Biochemist: An aspartate sits among leucines and arginines at a helical site on our target, a RiboL-PSP-HEPN domain-containing protein from Gammaproteobacteria.

The target sequence, possibly a single domain, is: MVQTATAATAAPENPTAIFDTAISDAERLLELFDKLSKPDQQANEVLKRAALVMTLTAWETFIESWLRAQVCQKLAALKGSFAGDYIQKKFTDAINRLHNPDATKVRQLSLEFLQFDVTDQWQWNNFDKQMVCTQLNKYQALRGEVVHQGRSSHDPKNPHLVKRDELDKAIRFFRELVKVTVG

The starting 90-residue minibinder is: MSEKEYEEEIKKAAKKLLKDPVVREIAKEFEKKKGFDFTYFVEIILNKKASPEVKKAVIEIILKRLSRGLRRNFFKFIKLAEKIIKEIEK

Structure prediction before any mutation:
Amino acid sequence: MVQTATAATAAPENPTAIFDTAISDAERLLELFDKLSKPDQQANEVLKRAALVMTLTAWETFIESWLRAQVCQKLAALKGSFAGDYIQKKFTDAINRLHNPDATKVRQLSLEFLQFDVTDQWQWNNFDKQMVCTQLNKYQALRGEVVHQGRSSHDPKNPHLVKRDELDKAIRFFRELVKVTVG
Amino acid sequence: MSEKEYEEEIKKAAKKLLKDPVVREIAKEFEKKKGFDFTYFVEIILNKKASPEVKKAVIEIILKRLSRGLRRNFFKFIKLAEKIIKEIEK
């Protein structure tokens, strides 16, 4: 019998492990894309779009899961109290409405429910906080455009197809972002 | 058929497959757990020009995340996809 657990009894999945698995799958698709002949690469452009969407969705899943884990830990001492239940309800409503988590949305949730601005941690070699926030917002906008084009793919012009080297840059960016978010 | 026309046929076929209740159960499971857009995987599997190695990798990615209770759904999805590929070739 396959063991199933209710949401109340399930151990929280590690947000970083979930992200790493999704990134590894995206990288596998890109490795296979790279092995294709150039005509076959053109016939399989959708692999690049799939890898990009997988990468951006991995970030969205990670930050949602990370915020849930942080808030759960913050509220542990209030478990069972009216105040703890109220805060949990407010957070659950906010996180369920979270879509396209850009820098502003993440900052607002972290300030409201964790009492610090997690985006202050967002820096690494050659990237300060402002640069990271700007780049994240660009990727969130790009996600919307790629999804829209995939649904109405009759655009005959070059819609600025996802470039292969830009996928490597995106994967590196989100790996660093997850790393500095976790701290 | 031009490459653009073929891509449109594949997207149309993917939309049709995703309306099938058997296929939608797979899509729900995939979206719920990992947040992936299952539509791109369907398009890759329907694409005659996707290499067998590419299709194998996509299938492995799906099966890795799919609960055992949905394995029968997956086999039905593959059979439906094979039918659609033959229809497009006519």

Structural biologist: All the structures and effects here come from computation, with nothing measured experimentally.

Biochemist: Judge the candidate with Y to L at binder position 40: does predicted binding drop?

Structural biologist: No, it climbs, making this the best design so far. In helix 3, Y40 rests against target V46, A50 and V53; leucine keeps those and adds R49. A smaller, aliphatic side chain may fit this largely nonpolar patch better.

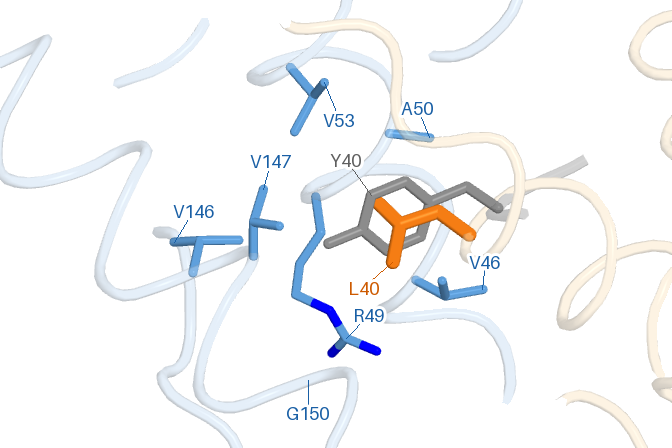
Y to L at position 40, old side chain gray and new orange, with target residues including V46, R49, A50 and V53 in blue. Here and below, any dashes link polar atoms that lie close in one sampled model; some don't hold up in repeat predictions, and the text doesn't count them.

Biochemist: Building on that, do K to L at position 4 and E to T at position 53 reduce binding?

Structural biologist: Yes, predicted binding falls sharply. Position 4 has no lasting contact either way. In helix 4, E53 lies against target L32, which threonine only grazes, and binder A57 loses target R28. Neither change can be blamed alone.

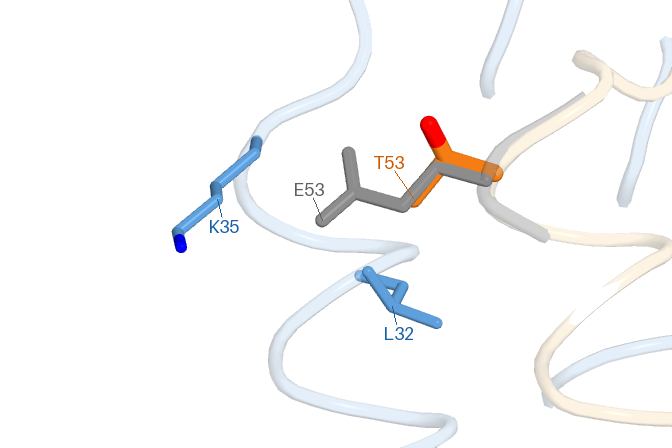
E to T at position 53, with target L32 and K35.

Biochemist: Would you expect L to R at position 40 to loosen the hold?

Structural biologist: Yes, the modelled hold loosens greatly, and no reliable pose emerges. Arginine probably suits leucine's nonpolar patch poorly, and would bring positive charge near target R49.

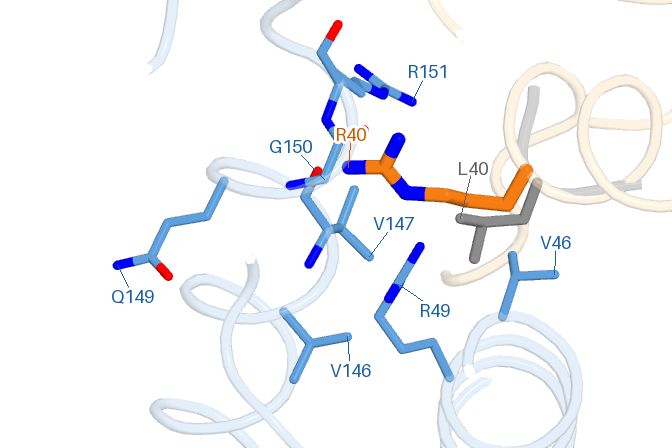
L to R at position 40, overlaid on the earlier pose, with target V46 and R49.

Biochemist: Judge E to D at position 7 with E to S at position 60: does binding drop?

Structural biologist: Yes, steeply in the prediction, leaving the binder's placement uncertain. E7 has no steady partner, whereas E60 in helix 4 forms a salt bridge with target R28. Losing that is the likelier cause, though it isn't isolated.

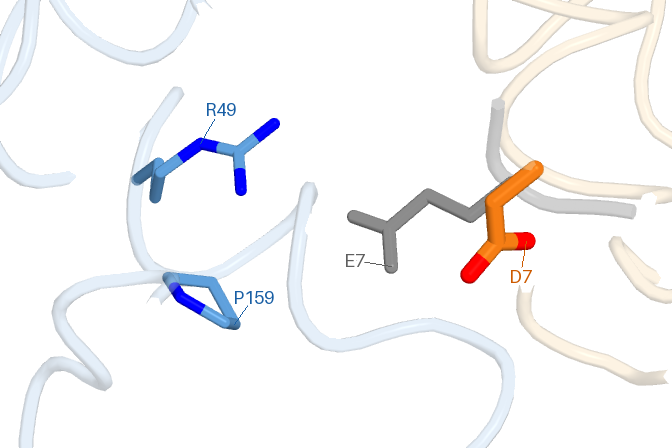
E to D at position 7, with target R49 and P159.

Biochemist: Does K to H at position 12 reduce binding?

Structural biologist: No, predicted binding roughly holds. Neither residue at this helix 1 position steadily engages the target. The best design so far keeps lysine.

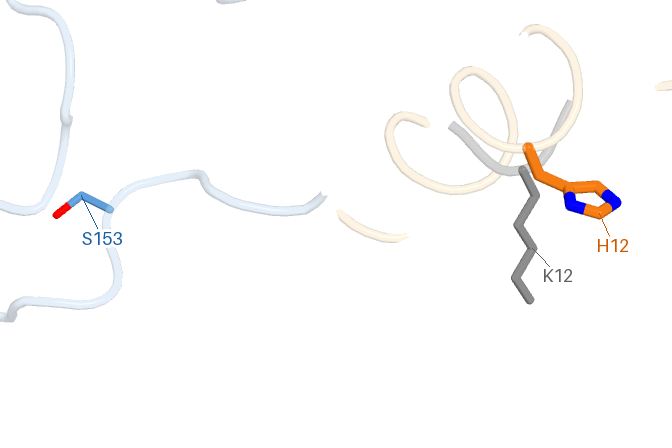
K to H at position 12, with target S153.

Biochemist: Would you expect E to K at position 8 with V to I at position 54 to loosen the hold?

Structural biologist: No, the computed hold tightens, and both carry forward. In helix 4, V54 meets target L32 and L47; the larger isoleucine also reaches L36, plausibly filling that leucine cluster better. Position 8 makes no stable contact, but binder K34 gains target E64, so credit remains uncertain.

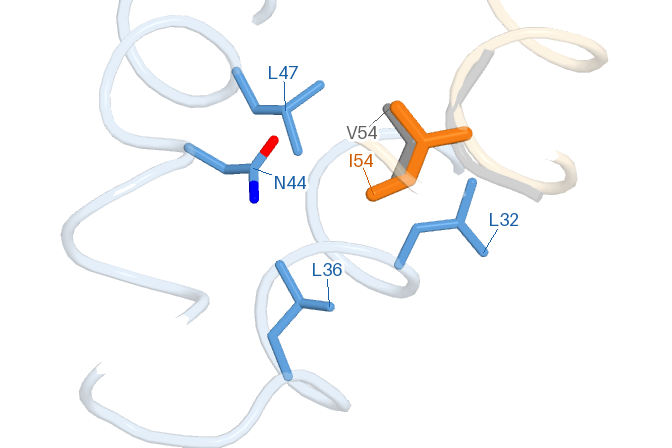
V to I at position 54, with target L32, L36 and L47.

Biochemist: Judge G to P at position 35 with R to Y at position 65: does binding drop?

Structural biologist: No, predicted binding climbs, and this becomes the best design so far. The loop glycine skims target V53, T57 and R143; proline skims M54 and T57. In helix 4, tyrosine trades arginine's salt bridge to target D25 for light contact with T21, A22 and D25. Binder F41 gains target L29, while K34 loses target E64 and L40 loses target V53. Proline may stiffen the loop, but either change could be responsible.

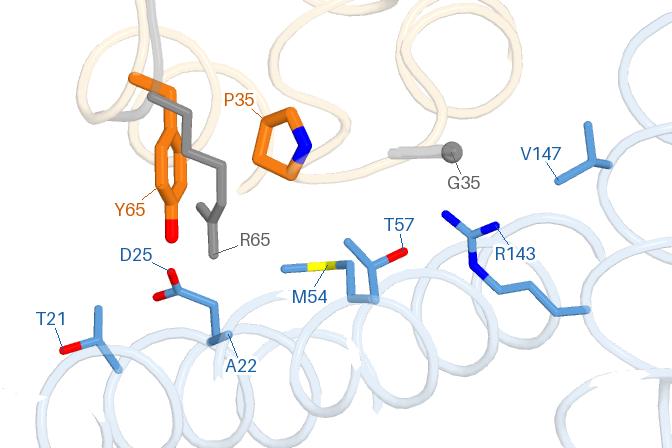
R to Y at position 65 and G to P at position 35, with target T21, A22, D25, M54 and T57.

Biochemist: Do K to L at position 15 and E to A at position 43 reduce binding?

Structural biologist: Yes, the predicted loss is large. Position 15 has no steady contact before or after. In helix 3, alanine gives up glutamate's faint touch on target V46 and R49. The binder shifts, separating L40 from target A50 and F41 from target L29, which may explain the loss.

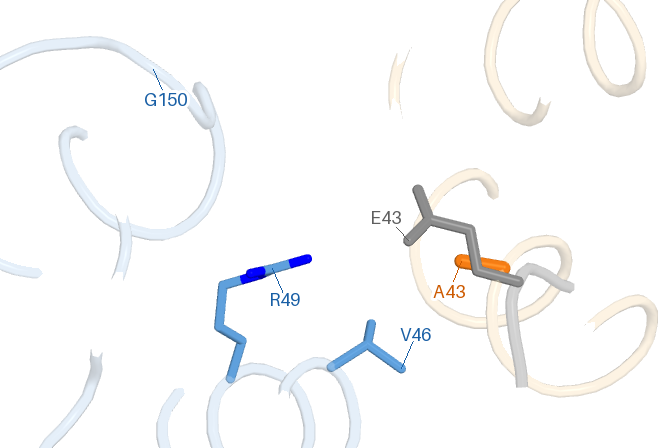
E to A at position 43, with target V46 and R49.

Biochemist: Would you expect N to Q at position 47 to loosen the hold?

Structural biologist: Yes, the modelled hold is much looser. This loop asparagine hydrogen-bonds to the backbone of target A43. Glutamine merely brushes A43, N44 and V46, the pose moves, and binder I61 loses target M54. The extra methylene probably misplaces the amide.

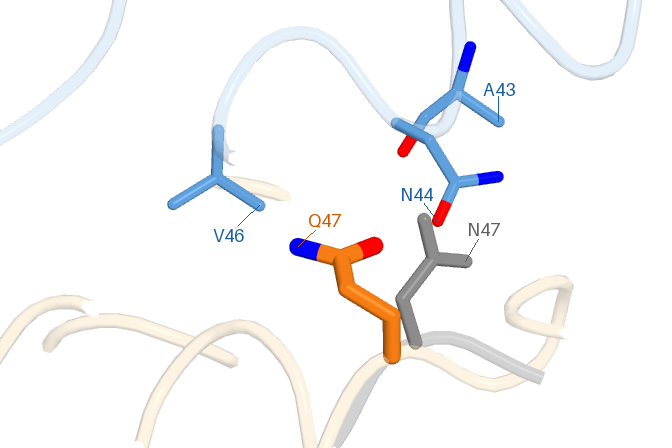
N to Q at position 47, with target A43, N44 and V46.

Biochemist: Judge E to V at position 3 with K to N at position 33: does binding drop?

Structural biologist: Yes, it is predicted to drop heavily. In helix 1, valine loses E3's glancing contact with target A43; position 33, in helix 2, has no regular partner either way. Binder L40 swaps target V46 for V53, F41 loses target L29, and D37 gains target V147. The damage seems indirect, its source unclear.

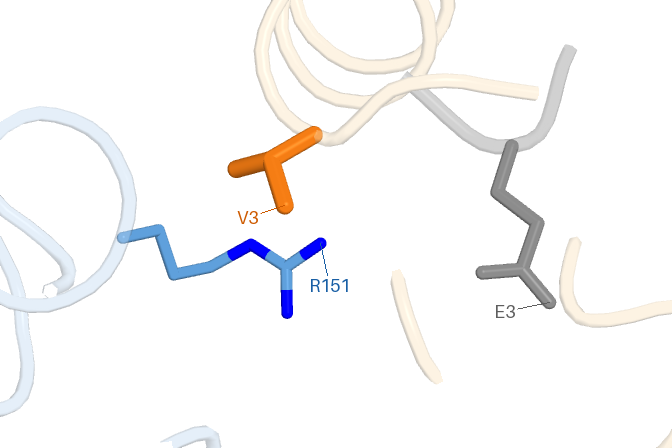
E to V at position 3, the old binder overlaid on the new pose, with target R151.

Biochemist: Does E to D at position 53 reduce binding?

Structural biologist: No, computed binding stays about level, and glutamate remains. Aspartate gives up most of the contact with target L32, as threonine does, so that alone probably doesn't explain the threonine candidate's fall. Negative charge may matter, or the accompanying change at position 4.

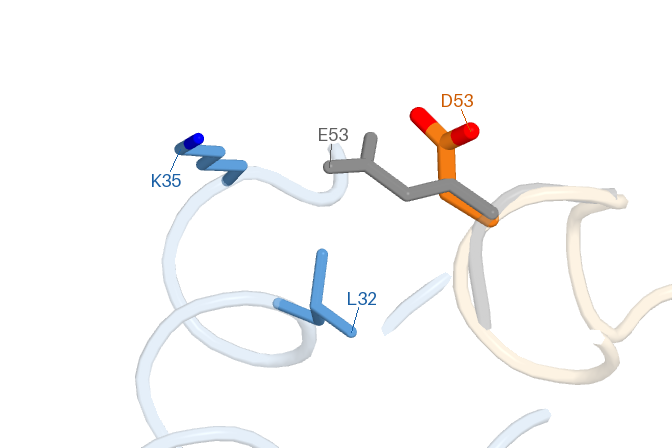
E to D at position 53, with target L32 and K35.

Biochemist: Would you expect E to D at position 29 with K to R at position 64 to loosen the hold?

Structural biologist: Yes, severely in the prediction, with no dependable pose. E29 in helix 2 lacks a steady contact, while K64 in helix 4 pairs with target D25. Arginine's broader charged group may fit that salt bridge poorly, though position 29 could contribute.

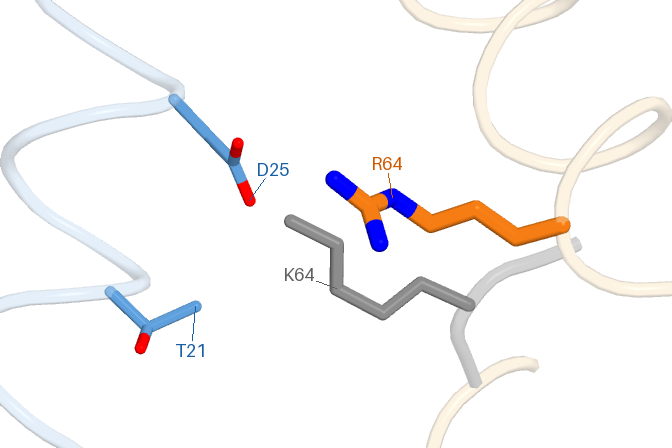
K to R at position 64, overlaid on the earlier pose, with target T21 and D25.

Biochemist: Judge F to D at position 36 with E to Q at position 43: does binding drop?

Structural biologist: No, predicted binding holds roughly steady, and neither is kept. Loop position 36 goes from grazing target M54 to grazing V147, and glutamine retains the light touch on target V46 and R49. The binder shifts and F41 loses target L29, perhaps offset by binder E31 bonding to target T57 and R143, and K33 to target I95's backbone.

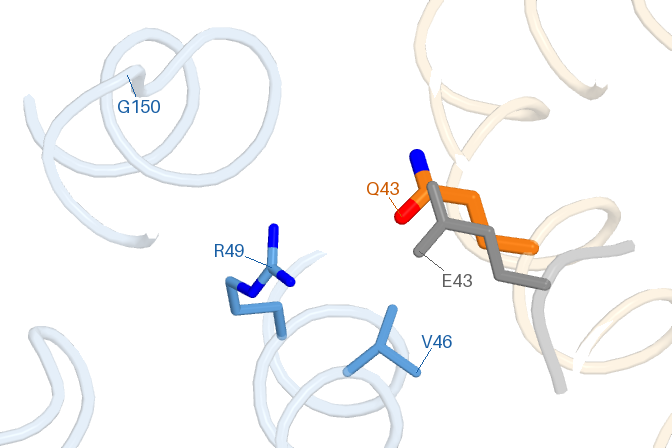
E to Q at position 43, with target V46 and R49.

Biochemist: Do E to Q at position 3 and K to N at position 49 reduce binding?

Structural biologist: No, modelled binding is much the same, so the best design so far stands. Position 3 still brushes target A43. Loop position 49 still leans on A43 and hydrogen-bonds to target N44 through backbone, which presumably explains the tolerance. Binder D37 and L40 gain target V53 without evident benefit.

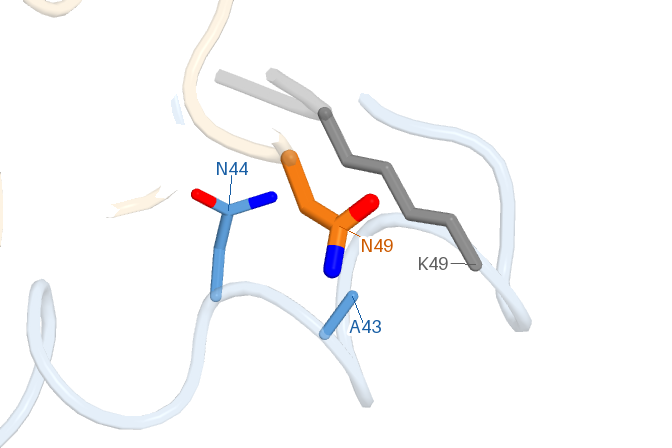
K to N at position 49, with target A43 and N44.

Biochemist: Would you expect K to E at position 15 to loosen the hold?

Structural biologist: Yes, the computed hold is far looser, and the binder repositions. Neither residue at this helix 1 position steadily touches the target, so contacts don't explain it.

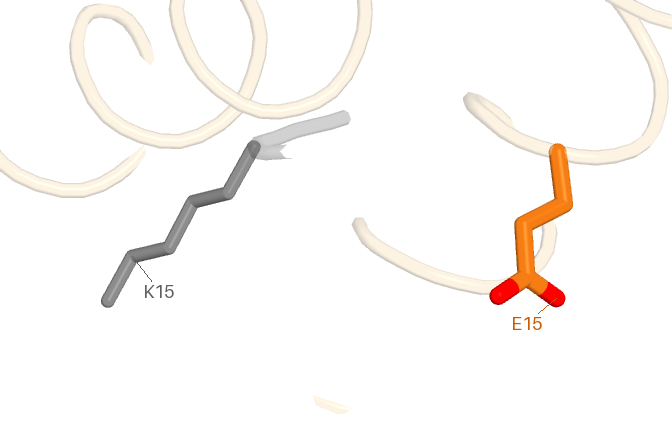
K to E at position 15, the old binder overlaid on the new pose, with no target residue near enough to draw.

Biochemist: Judge K to A at position 64: does binding drop?

Structural biologist: Yes, predicted binding plunges, and no convincing pose remains. Alanine cannot replace lysine's salt bridge with target D25, suggesting that this pairing anchors helix 4.

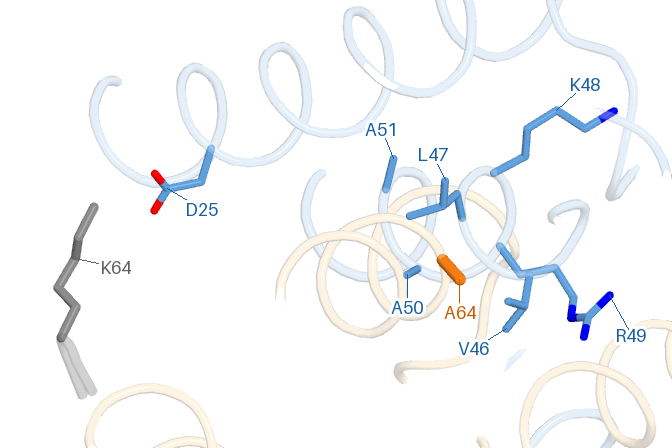
K to A at position 64, overlaid on the earlier pose, with target residues including D25.

Biochemist: Which design is best overall?

Structural biologist: The one combining Y to L at position 40, E to K at position 8, V to I at position 54, G to P at position 35 and R to Y at position 65. It is predicted to bind far better than the start, with a confidently modelled interface.

Its sequence is: MSEKEYEKEIKKAAKKLLKDPVVREIAKEFEKKKPFDFTLFVEIILNKKASPEIKKAVIEIILKYLSRGLRRNFFKFIKLAEKIIKEIEK

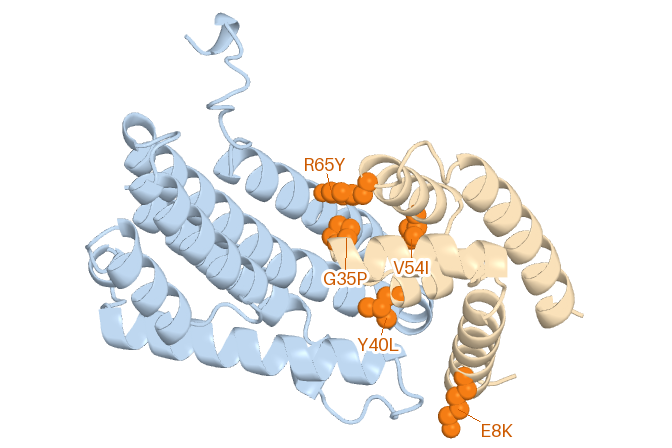
The final complex, target pale blue and binder pale orange, with side chains that differ from the start as orange spheres.

Biochemist: So what does this target want from a binder?

Structural biologist: The predictions favor a nonpolar core: binder L40, F41 and I44 against target L29, V46, L47, A50 and M54, with binder I54 in the leucine cluster and I61 nearby. Around it they favor precisely placed polar groups: K64 for target D25, N47 for target A43's backbone, and probably E60 for target R28.

They disfavor arginine at binder position 40, a longer amide at 47, losing lysine at 64, and charge reversal at 15, despite its lack of steady contact. Not every salt bridge looks essential, since the one from binder position 65 is absent from the best design.